# Tuning a nanobody against a DUF2283 domain-containing protein

The surface this nanobody covered was a set of β-strands and neighbouring loops, where acidic side chains lay among aliphatic and aromatic ones. It belonged to a DUF2283 domain-containing protein from a Chloroflexota bacterium.

Target sequence: MEPVLPLSEDMADAIEVRVNEVGDILYLRFLRAKIATGREFGDWRNLDYDSEGRLIGVELIGLPRGVSLRGLPEADRIREALIAHGPPKLRVEGYEVFHPLNEPAPTV

Starting nanobody: QVQLQESGGGLVQPGGSLRLSCAASGTTVSSVSMGWYRQAPGKERELVASISRSGSARYAESVEGRFTISRDNVKNTLYLQMNSLKPEDTAMYYCRDLLGSSWGQGTQVTVSS

Here is the predicted structure of the unmutated complex.
């Protein structure tokens, strides 16, 4: 009986960019892994790392005014991932990242 | 399933203080970025304060120096201490897991003489 390919391998390769319901916060996930440490880089930019010290996630806050990727570890890799996987309203201009506020969520 | 329950709003005079509370279940307040939004009638939603997983707080310019976000990991509760309140702080205040999809009912803060 052949073993089924572990689901975690497929999920570990998936890159996902998610903008929250409000439209002002983005999370980029490079890998599905447990977060071991989080690092803050100036205002509104947080990077998450696994236990091996690998960058696994990026949180950007304040998208309507724009968030700079300058000075972040692996900034080019982050920029390329946002361009490749970002939702339609996400704009990346050089190293600046923008998204407008979304419409309020419907009631009920 | 994450549940967030805001409380502590009310009517207060200008210059007064309130402390908002947000009791959480289905998540741990220290394991995610948490924050407070506010929205007054006819205004855009505004992220007022946030606290990162590592405990670093950030504030909107309009409230910096007057508001303080904090959390109590034992009670699993997020707080917003609001001092020197002004009429323009009048709004419905919402606690959020900043990347989550859940909204509570909010708690009304009204600053009026």
């Amino acid at each position: 009986m052949e073993p089924v390919l572990p689901l975690s391998e497929d999920m570990a390769d998936a890159i996902e960019v998610r903008v929250n319901e409000v439209g002002d916060i983005l999370y980029l996930r490079f890998l599905r892994a447990k977060i071991a440490t989080g690092r803050e880089f100036g205002d509104w930019r947080n990077l998450d790392y696994d236990s091996e010290g690998r960058l696994i996630g990026v949180e950007l806050i304040g998208l309507p005014r724009g968030v700079s990727l300058r000075g972040l570890p692996e900034a080019d890799r982050i920029r390329e991932a946002l361009i490749a996987h970002g939702p339609p309203k996400l704009r990346v201009e050089g190293y600046e990242v923008f998204h407008p506020l979304n419409e309020p969520a419907p009631t009920v | 399933q994450v549940q967030l329950q805001e409380s502590g709003g009310g009517l207060v005079q200008p210059g007064g203080s309130l402390r908002l509370s947000c009791a959480a279940s289905g998540t741990t307040v220290s394991s995610v970025s948490m924050g407070w939004y506010r929205q007054a009638p006819g205004k855009e939603r505004e992220l007022v304060a946030s606290i990162s997983r590592s405990g670093s707080a950030r504030y909107a310019e309009s409230v910096e120096g007057r508001f303080t976000i904090s959390r109590d990991n034992v009670k699993n509760t997020l707080y917003l201490q609001m001092n020197s309140l002004k009429p323009e702080d009048t709004a419905m205040y919402y606690c959020r897991d900043l990347l989550g999809s859940s909204w509570g009912q909010g708690t009304q803060v009204t600053v009026s003489s």

Residues are numbered sequentially along each chain, not by an antibody scheme. Every verdict on binding came from a prediction, and the structures too were computed rather than measured. Each mutant was built on and compared with the reference, meaning the best design up to that point, and mutations were carried forward only where stated.

## 1. Ser101Glu

Ser101Glu in CDR3 left predicted binding essentially unchanged. Serine only grazed the target's Glu21, and so did glutamate, which probably kept the added charge from mattering.

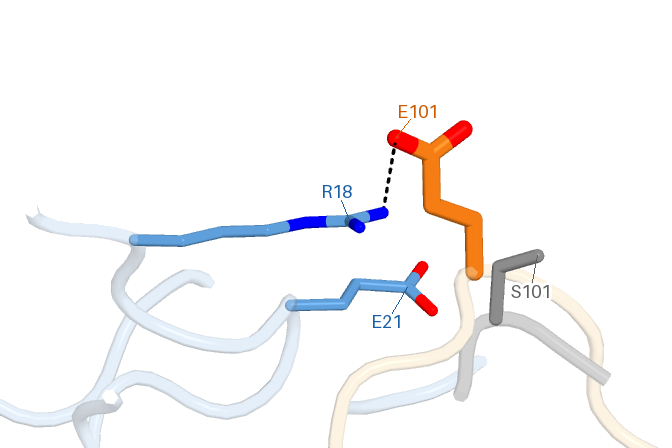
Ser101Glu beside target Arg18 and Glu21, with the old side chain gray, the new one orange and target residues blue. Only one of the repeated predictions is pictured each time, with dashes for its possible hydrogen bonds; the description keeps to bonds found in a majority of the models.

## 2. Arg58Ala

With Arg58Ala in CDR2, predicted affinity stayed about level. Arginine had formed a salt bridge with target Glu40 and a hydrogen bond to the Gly42 backbone. Alanine lost both but still rested against target Asp43 and Trp44. Binder Arg53 and Ser56 also lost some packing, so these contacts seemed dispensable here.

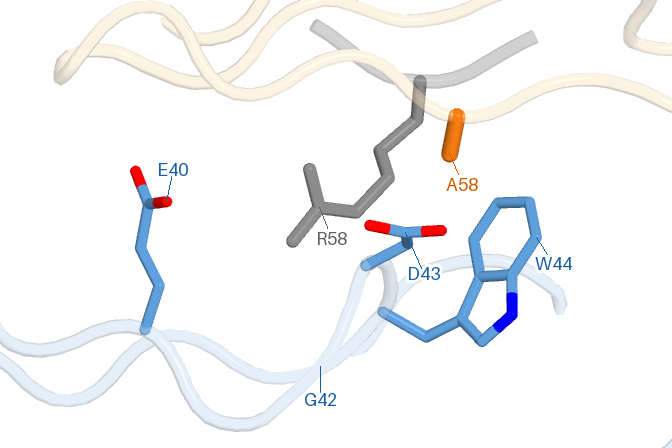
Arg58Ala with target Glu40, Gly42, Asp43 and Trp44.

## 3. Tyr59Gly

Tyr59Gly in CDR2 made little difference to the modelled interaction. Both residues merely brushed target Trp44, suggesting that the ring added little to the interface.

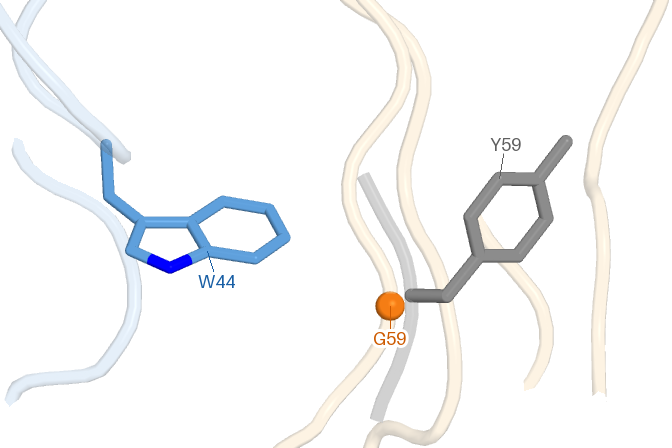
Tyr59Gly next to target Trp44.

## 4. Ser50Asn

The CDR2 mutant Ser50Asn was expected to be a weaker binder. Serine had scarcely reached target Trp44, and the mutant could not be placed reliably. The larger amide may have lacked room, though the contacts did not establish this.

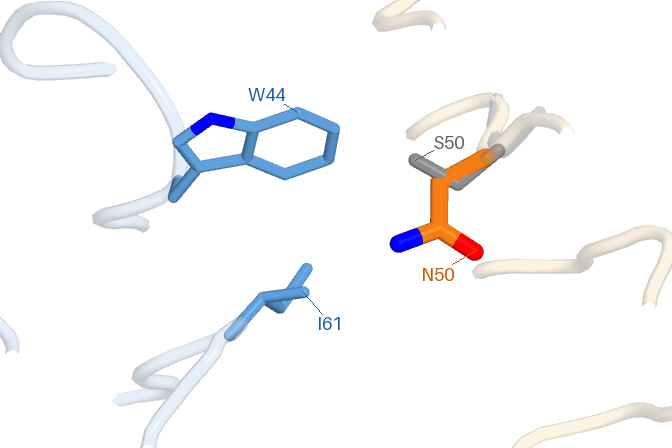
Ser50Asn laid onto the reference pose, with target Trp44 and Ile61.

## 5. Ser33Thr

Ser33Thr in CDR1 left predicted affinity much as it was. Threonine kept the hydrogen bond to target Glu59 and added packing against it, while binder Arg53 lost its packing on target Ile35. The two changes may have cancelled.

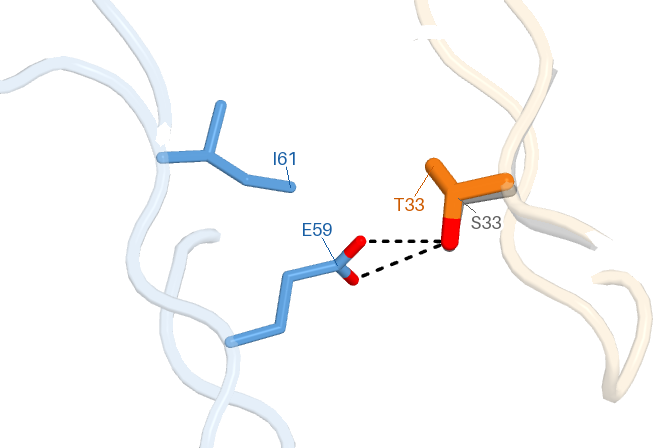
Ser33Thr with target Glu59 and Ile61.

## 6. Ser33Lys

Ser33Lys reduced predicted binding. Serine had hydrogen-bonded to target Glu59, and although lysine could in principle pair with that acid, no dependable pose emerged. Perhaps a long, charged chain was hard to accommodate here.

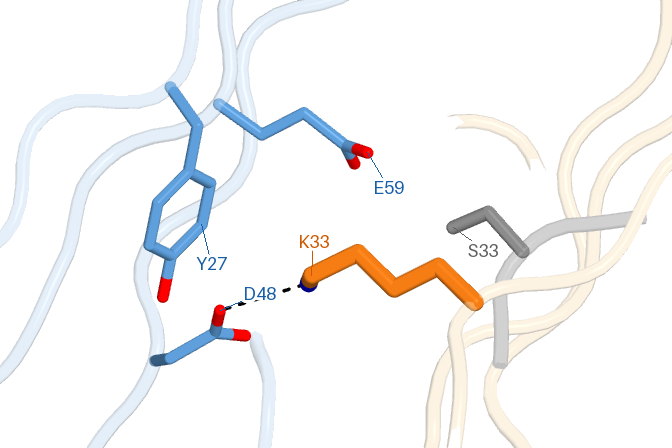
Ser33Lys with target Tyr27, Asp48 and Glu59.

## 7. Ser33Tyr

For Ser33Tyr, the modelled interaction was about as strong as before. The pose changed, however. In place of the bond to target Glu59, tyrosine hydrogen-bonded to the target's Asp43 backbone and lay against Asp43, Trp44 and Ile61. Similar outcomes can hide different geometries.

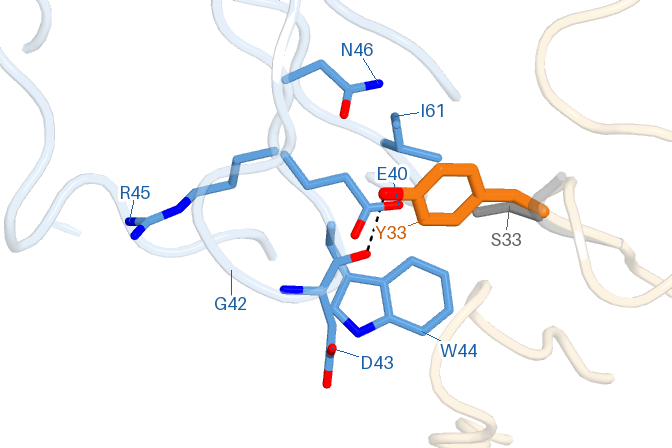
Ser33Tyr, with the old binder laid onto the new pose, among target residues including Asp43, Trp44 and Ile61.

## 8. Ser56Asp

Ser56Asp in CDR2 lowered predicted affinity. Serine had sat against target Glu40 and hydrogen-bonded to it. The mutant's placement was uncertain, but repulsion between neighbouring carboxylates was a plausible cause.

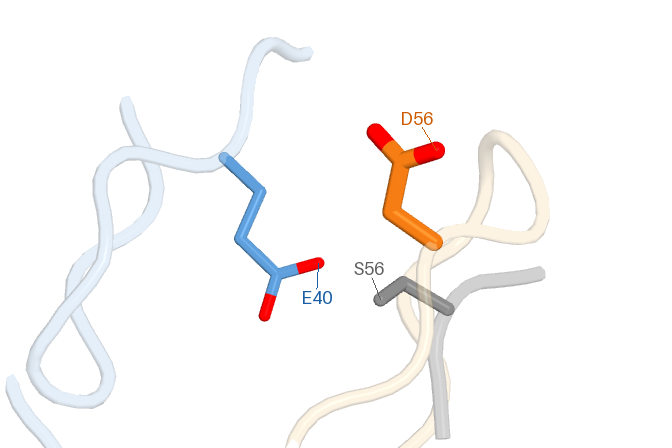
Ser56Asp beside target Glu40.

## 9. Ser33Leu and Arg53Ser

Ser33Leu in CDR1 together with Arg53Ser in CDR2 improved predicted binding, and this mutant became the reference. Leucine traded the hydrogen bond to target Glu59 for packing against Ile25 and Glu59. Arginine had leaned on target Ile35 and formed a salt bridge with Asp48, whereas serine only skimmed Ile35. Binder Arg58 also lost its salt bridge to target Glu40.

New nonpolar contact may have outweighed the lost ion pairs, which often contribute little when exposed to water. Neither mutation was tested alone, so the credit belonged to the pair.

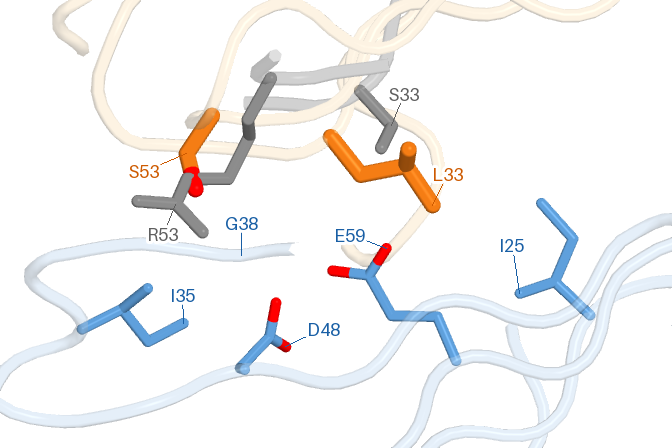
Ser33Leu and Arg53Ser with target Ile25, Ile35, Gly38, Asp48 and Glu59.

## 10. Ser52Asp

With Ser52Asp in CDR2, the modelled interaction got much weaker. Serine had lain just within reach of target Asn46 and Glu59. No trustworthy pose was found for the mutant, possibly because it brought a negative charge too near Glu59.

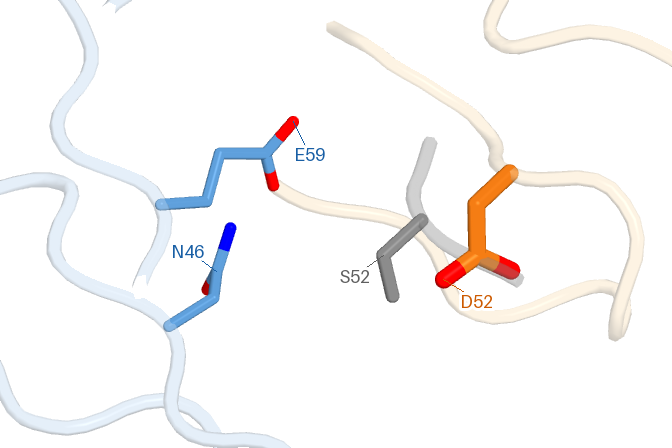
Ser52Asp with target Asn46 and Glu59.

## 11. Arg58Lys

Arg58Lys had no appreciable effect on predicted affinity. In this reference, arginine hydrogen-bonded to target Asn46 and the backbones of Gly42 and Arg45. Lysine instead formed salt bridges with target Glu40 and Asp43 and kept the packing on Glu40 and Trp44, apparently an even trade.

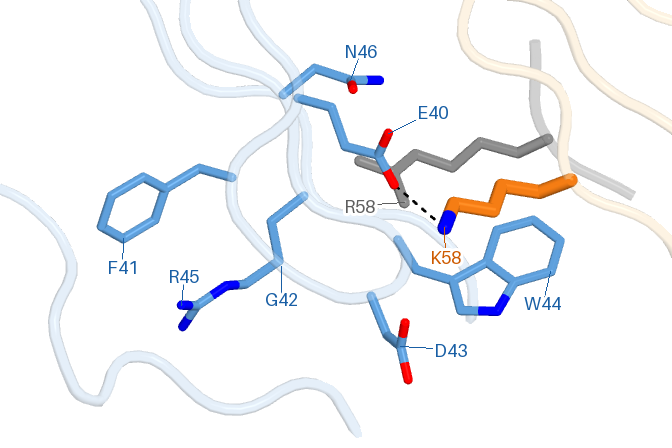
Arg58Lys along the target stretch from Glu40 to Asn46.

## 12. Ser52Asn and Leu98Val

Combining Ser52Asn in CDR2 with Leu98Val in CDR3 sharply reduced predicted binding. Ser52 had made only marginal contact, while Leu98 had packed against target Ile25 and hydrogen-bonded through its backbone to Asn20. The new complex could not be modelled with confidence. Crowding by asparagine or the shorter reach of valine could have been responsible.

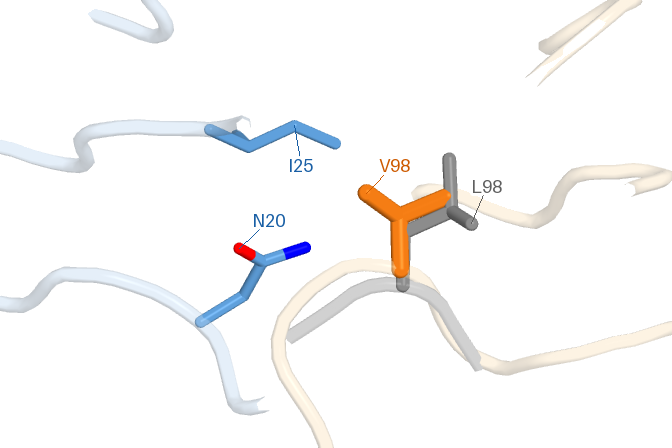
Leu98Val laid onto the reference pose, with target Asn20 and Ile25.

## 13. Ser56Arg and Tyr59Trp

The mutant carrying Ser56Arg and Tyr59Trp was expected to be a far weaker binder. Arginine might have complemented target Glu40, serine's former hydrogen-bond partner, but no convincing arrangement resulted. Both mutations added bulk to CDR2, and either could have spoiled the fit.

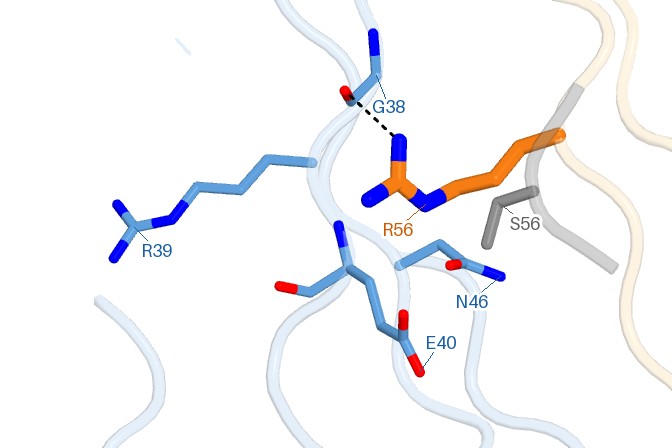
Ser56Arg with target Gly38, Arg39, Glu40 and Asn46.

## 14. Arg58Glu

Arg58Glu gave lower predicted affinity. Glutamate still packed on target Trp44 and hydrogen-bonded to its backbone, but it lost arginine's hydrogen bonds and put a negative charge near target Glu40. Since alanine and lysine had been tolerated, repulsion was a likelier cause than the missing positive charge.

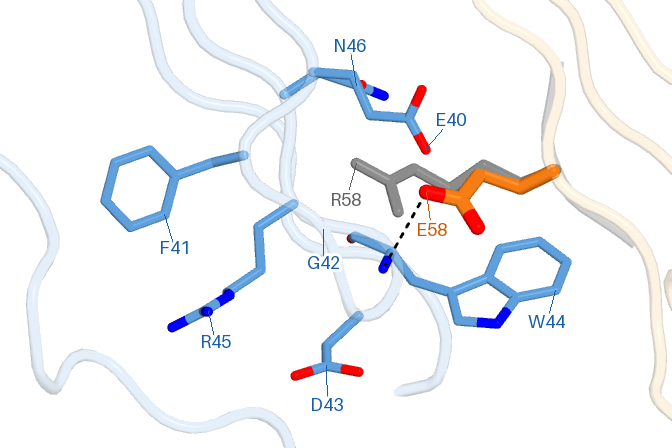
Arg58Glu along target residues Glu40 to Asn46.

## 15. Tyr59Ser and Leu98Tyr

Tyr59Ser plus Leu98Tyr made the modelled interaction much weaker, and the pose became unreliable. Glycine had been tolerated at binder position 59, so suspicion fell on the ring replacing leucine against target Ile25, although the pair could not prove it.

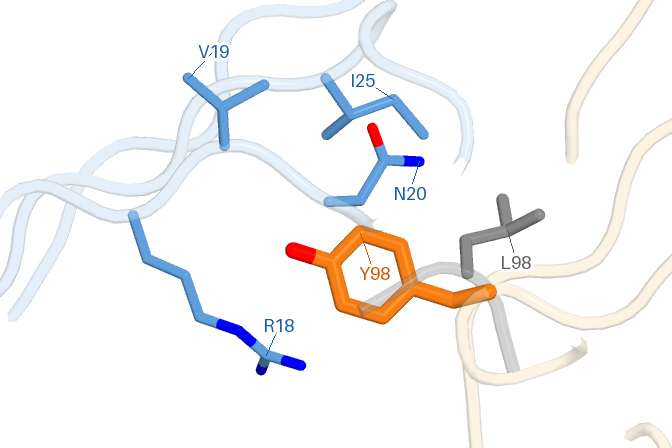
Leu98Tyr with target Arg18, Val19, Asn20 and Ile25.

## 16. Leu33Asp

After Leu33Asp, predicted affinity was far lower. Leucine had packed against target Ile25 and Glu59, whereas the mutant had no well-supported placement. Aspartate presumably suited neither neighbour, being too polar for one and repelled by the other.

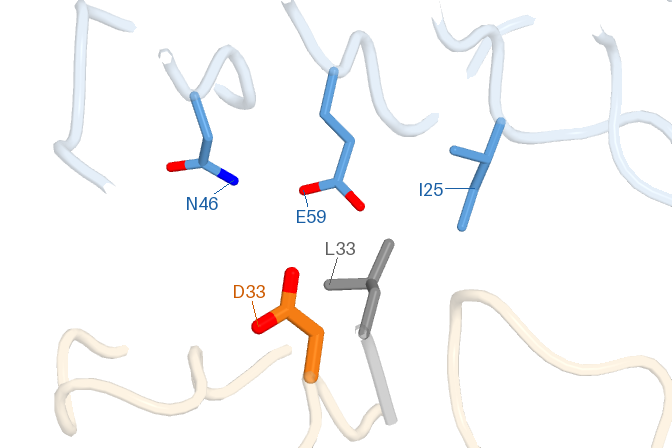
Leu33Asp with target Ile25, Asn46 and Glu59.

## 17. Tyr59Val

The Tyr59Val mutant was expected to be a stronger binder and became the reference. Like tyrosine, valine hardly met target Trp44, so the contacts did not explain the gain. Valine's preference for β-strands might have helped support CDR2.

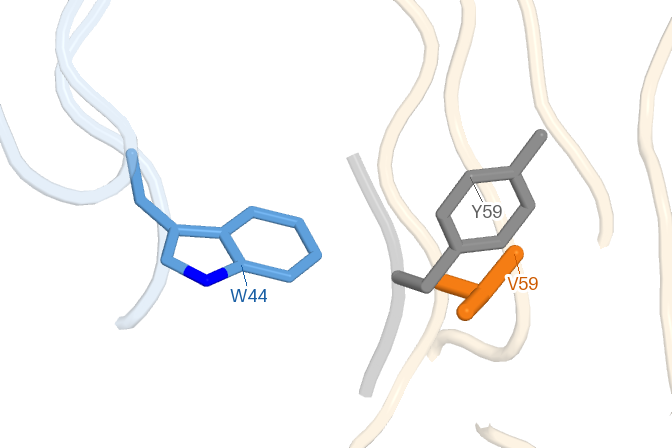
Tyr59Val next to target Trp44.

## 18. Arg96Lys

With Arg96Lys in CDR3, the modelled interaction got stronger, and the mutation joined the reference. Lysine kept arginine's salt bridge to target Glu21, while binder Ser56 lost its hydrogen bond to target Glu40. The smaller charged group may have fitted better, but no new contact accounted for the result.

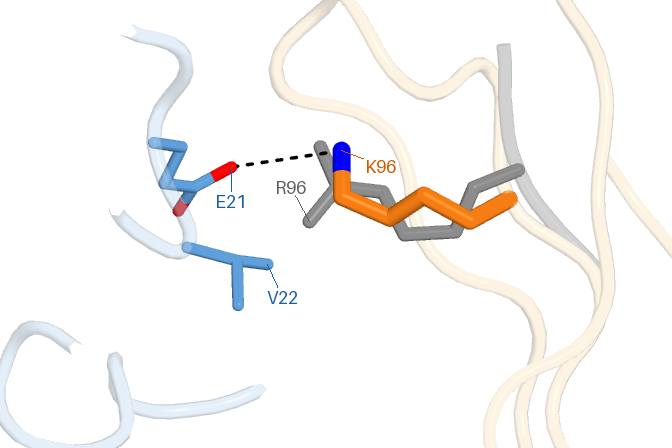
Arg96Lys with target Glu21 and Val22.

## 19. Ser53Asp

Ser53Asp greatly reduced predicted binding. Serine had lightly touched target Ile35, while aspartate found no consistent partner. Binder Leu33 lost its packing on target Glu59, although binder Arg58 regained its salt bridge to target Glu40. Repulsion from target Asp48, which had paired with the original arginine here, may have shifted the loop.

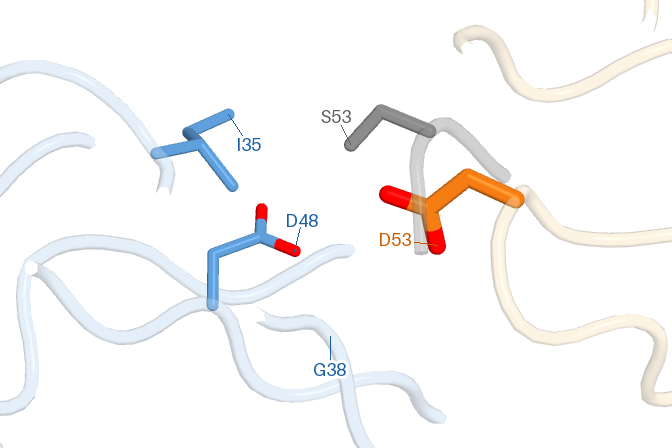
Ser53Asp with target Ile35, Gly38 and Asp48.

## The final design and what the target wants

The best design was mutant 18, carrying Ser33Leu, Arg53Ser, Tyr59Val and Arg96Lys. Its predicted affinity was far higher than that of the starting nanobody, and its interface was modelled with moderate confidence.

Final sequence: QVQLQESGGGLVQPGGSLRLSCAASGTTVSSVLMGWYRQAPGKERELVASISSSGSARVAESVEGRFTISRDNVKNTLYLQMNSLKPEDTAMYYCKDLLGSSWGQGTQVTVSS

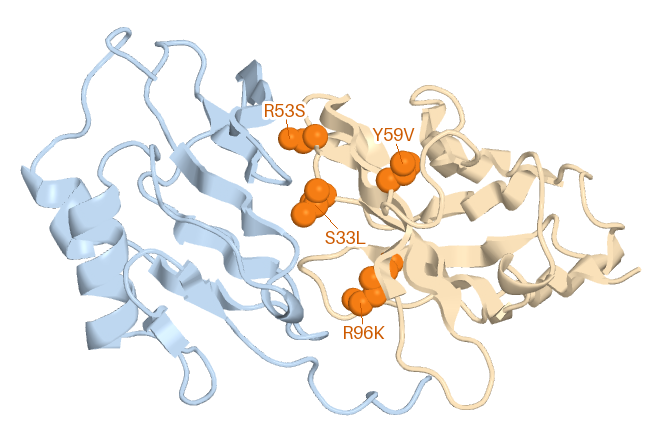
The final complex, with the target pale blue, the binder pale orange and the mutated side chains as orange spheres.

The predictions favored aliphatic packing around target Ile25, supplied by binder Leu33, Leu98 and Leu99, with Leu99 also covering target Tyr27. The backbones of Leu98 and Leu99 hydrogen-bonded to target Asn20 and Arg18, respectively. The framework took part too, though it was never mutated: Tyr37, Arg45 and Trp103 gathered around target Val22, Tyr37 hydrogen-bonded to target Asp24, and Glu44 and Arg45 met the target's C-terminal tail.

Elsewhere on the binder, the predictions favored lysine over arginine at 96, opposite target Glu21, along with valine at 59 and small, neutral serines at 50, 52, 53 and 56. Position 58, against target Trp44, accepted arginine, lysine or alanine. Replacing Leu98 looked risky, although it was tried only in double mutants. The clearest thing to avoid was negative charge facing the target's acidic patch of Glu40, Asp48 and Glu59: an acid at binder position 33, 52, 53, 56 or 58 lowered predicted affinity every time.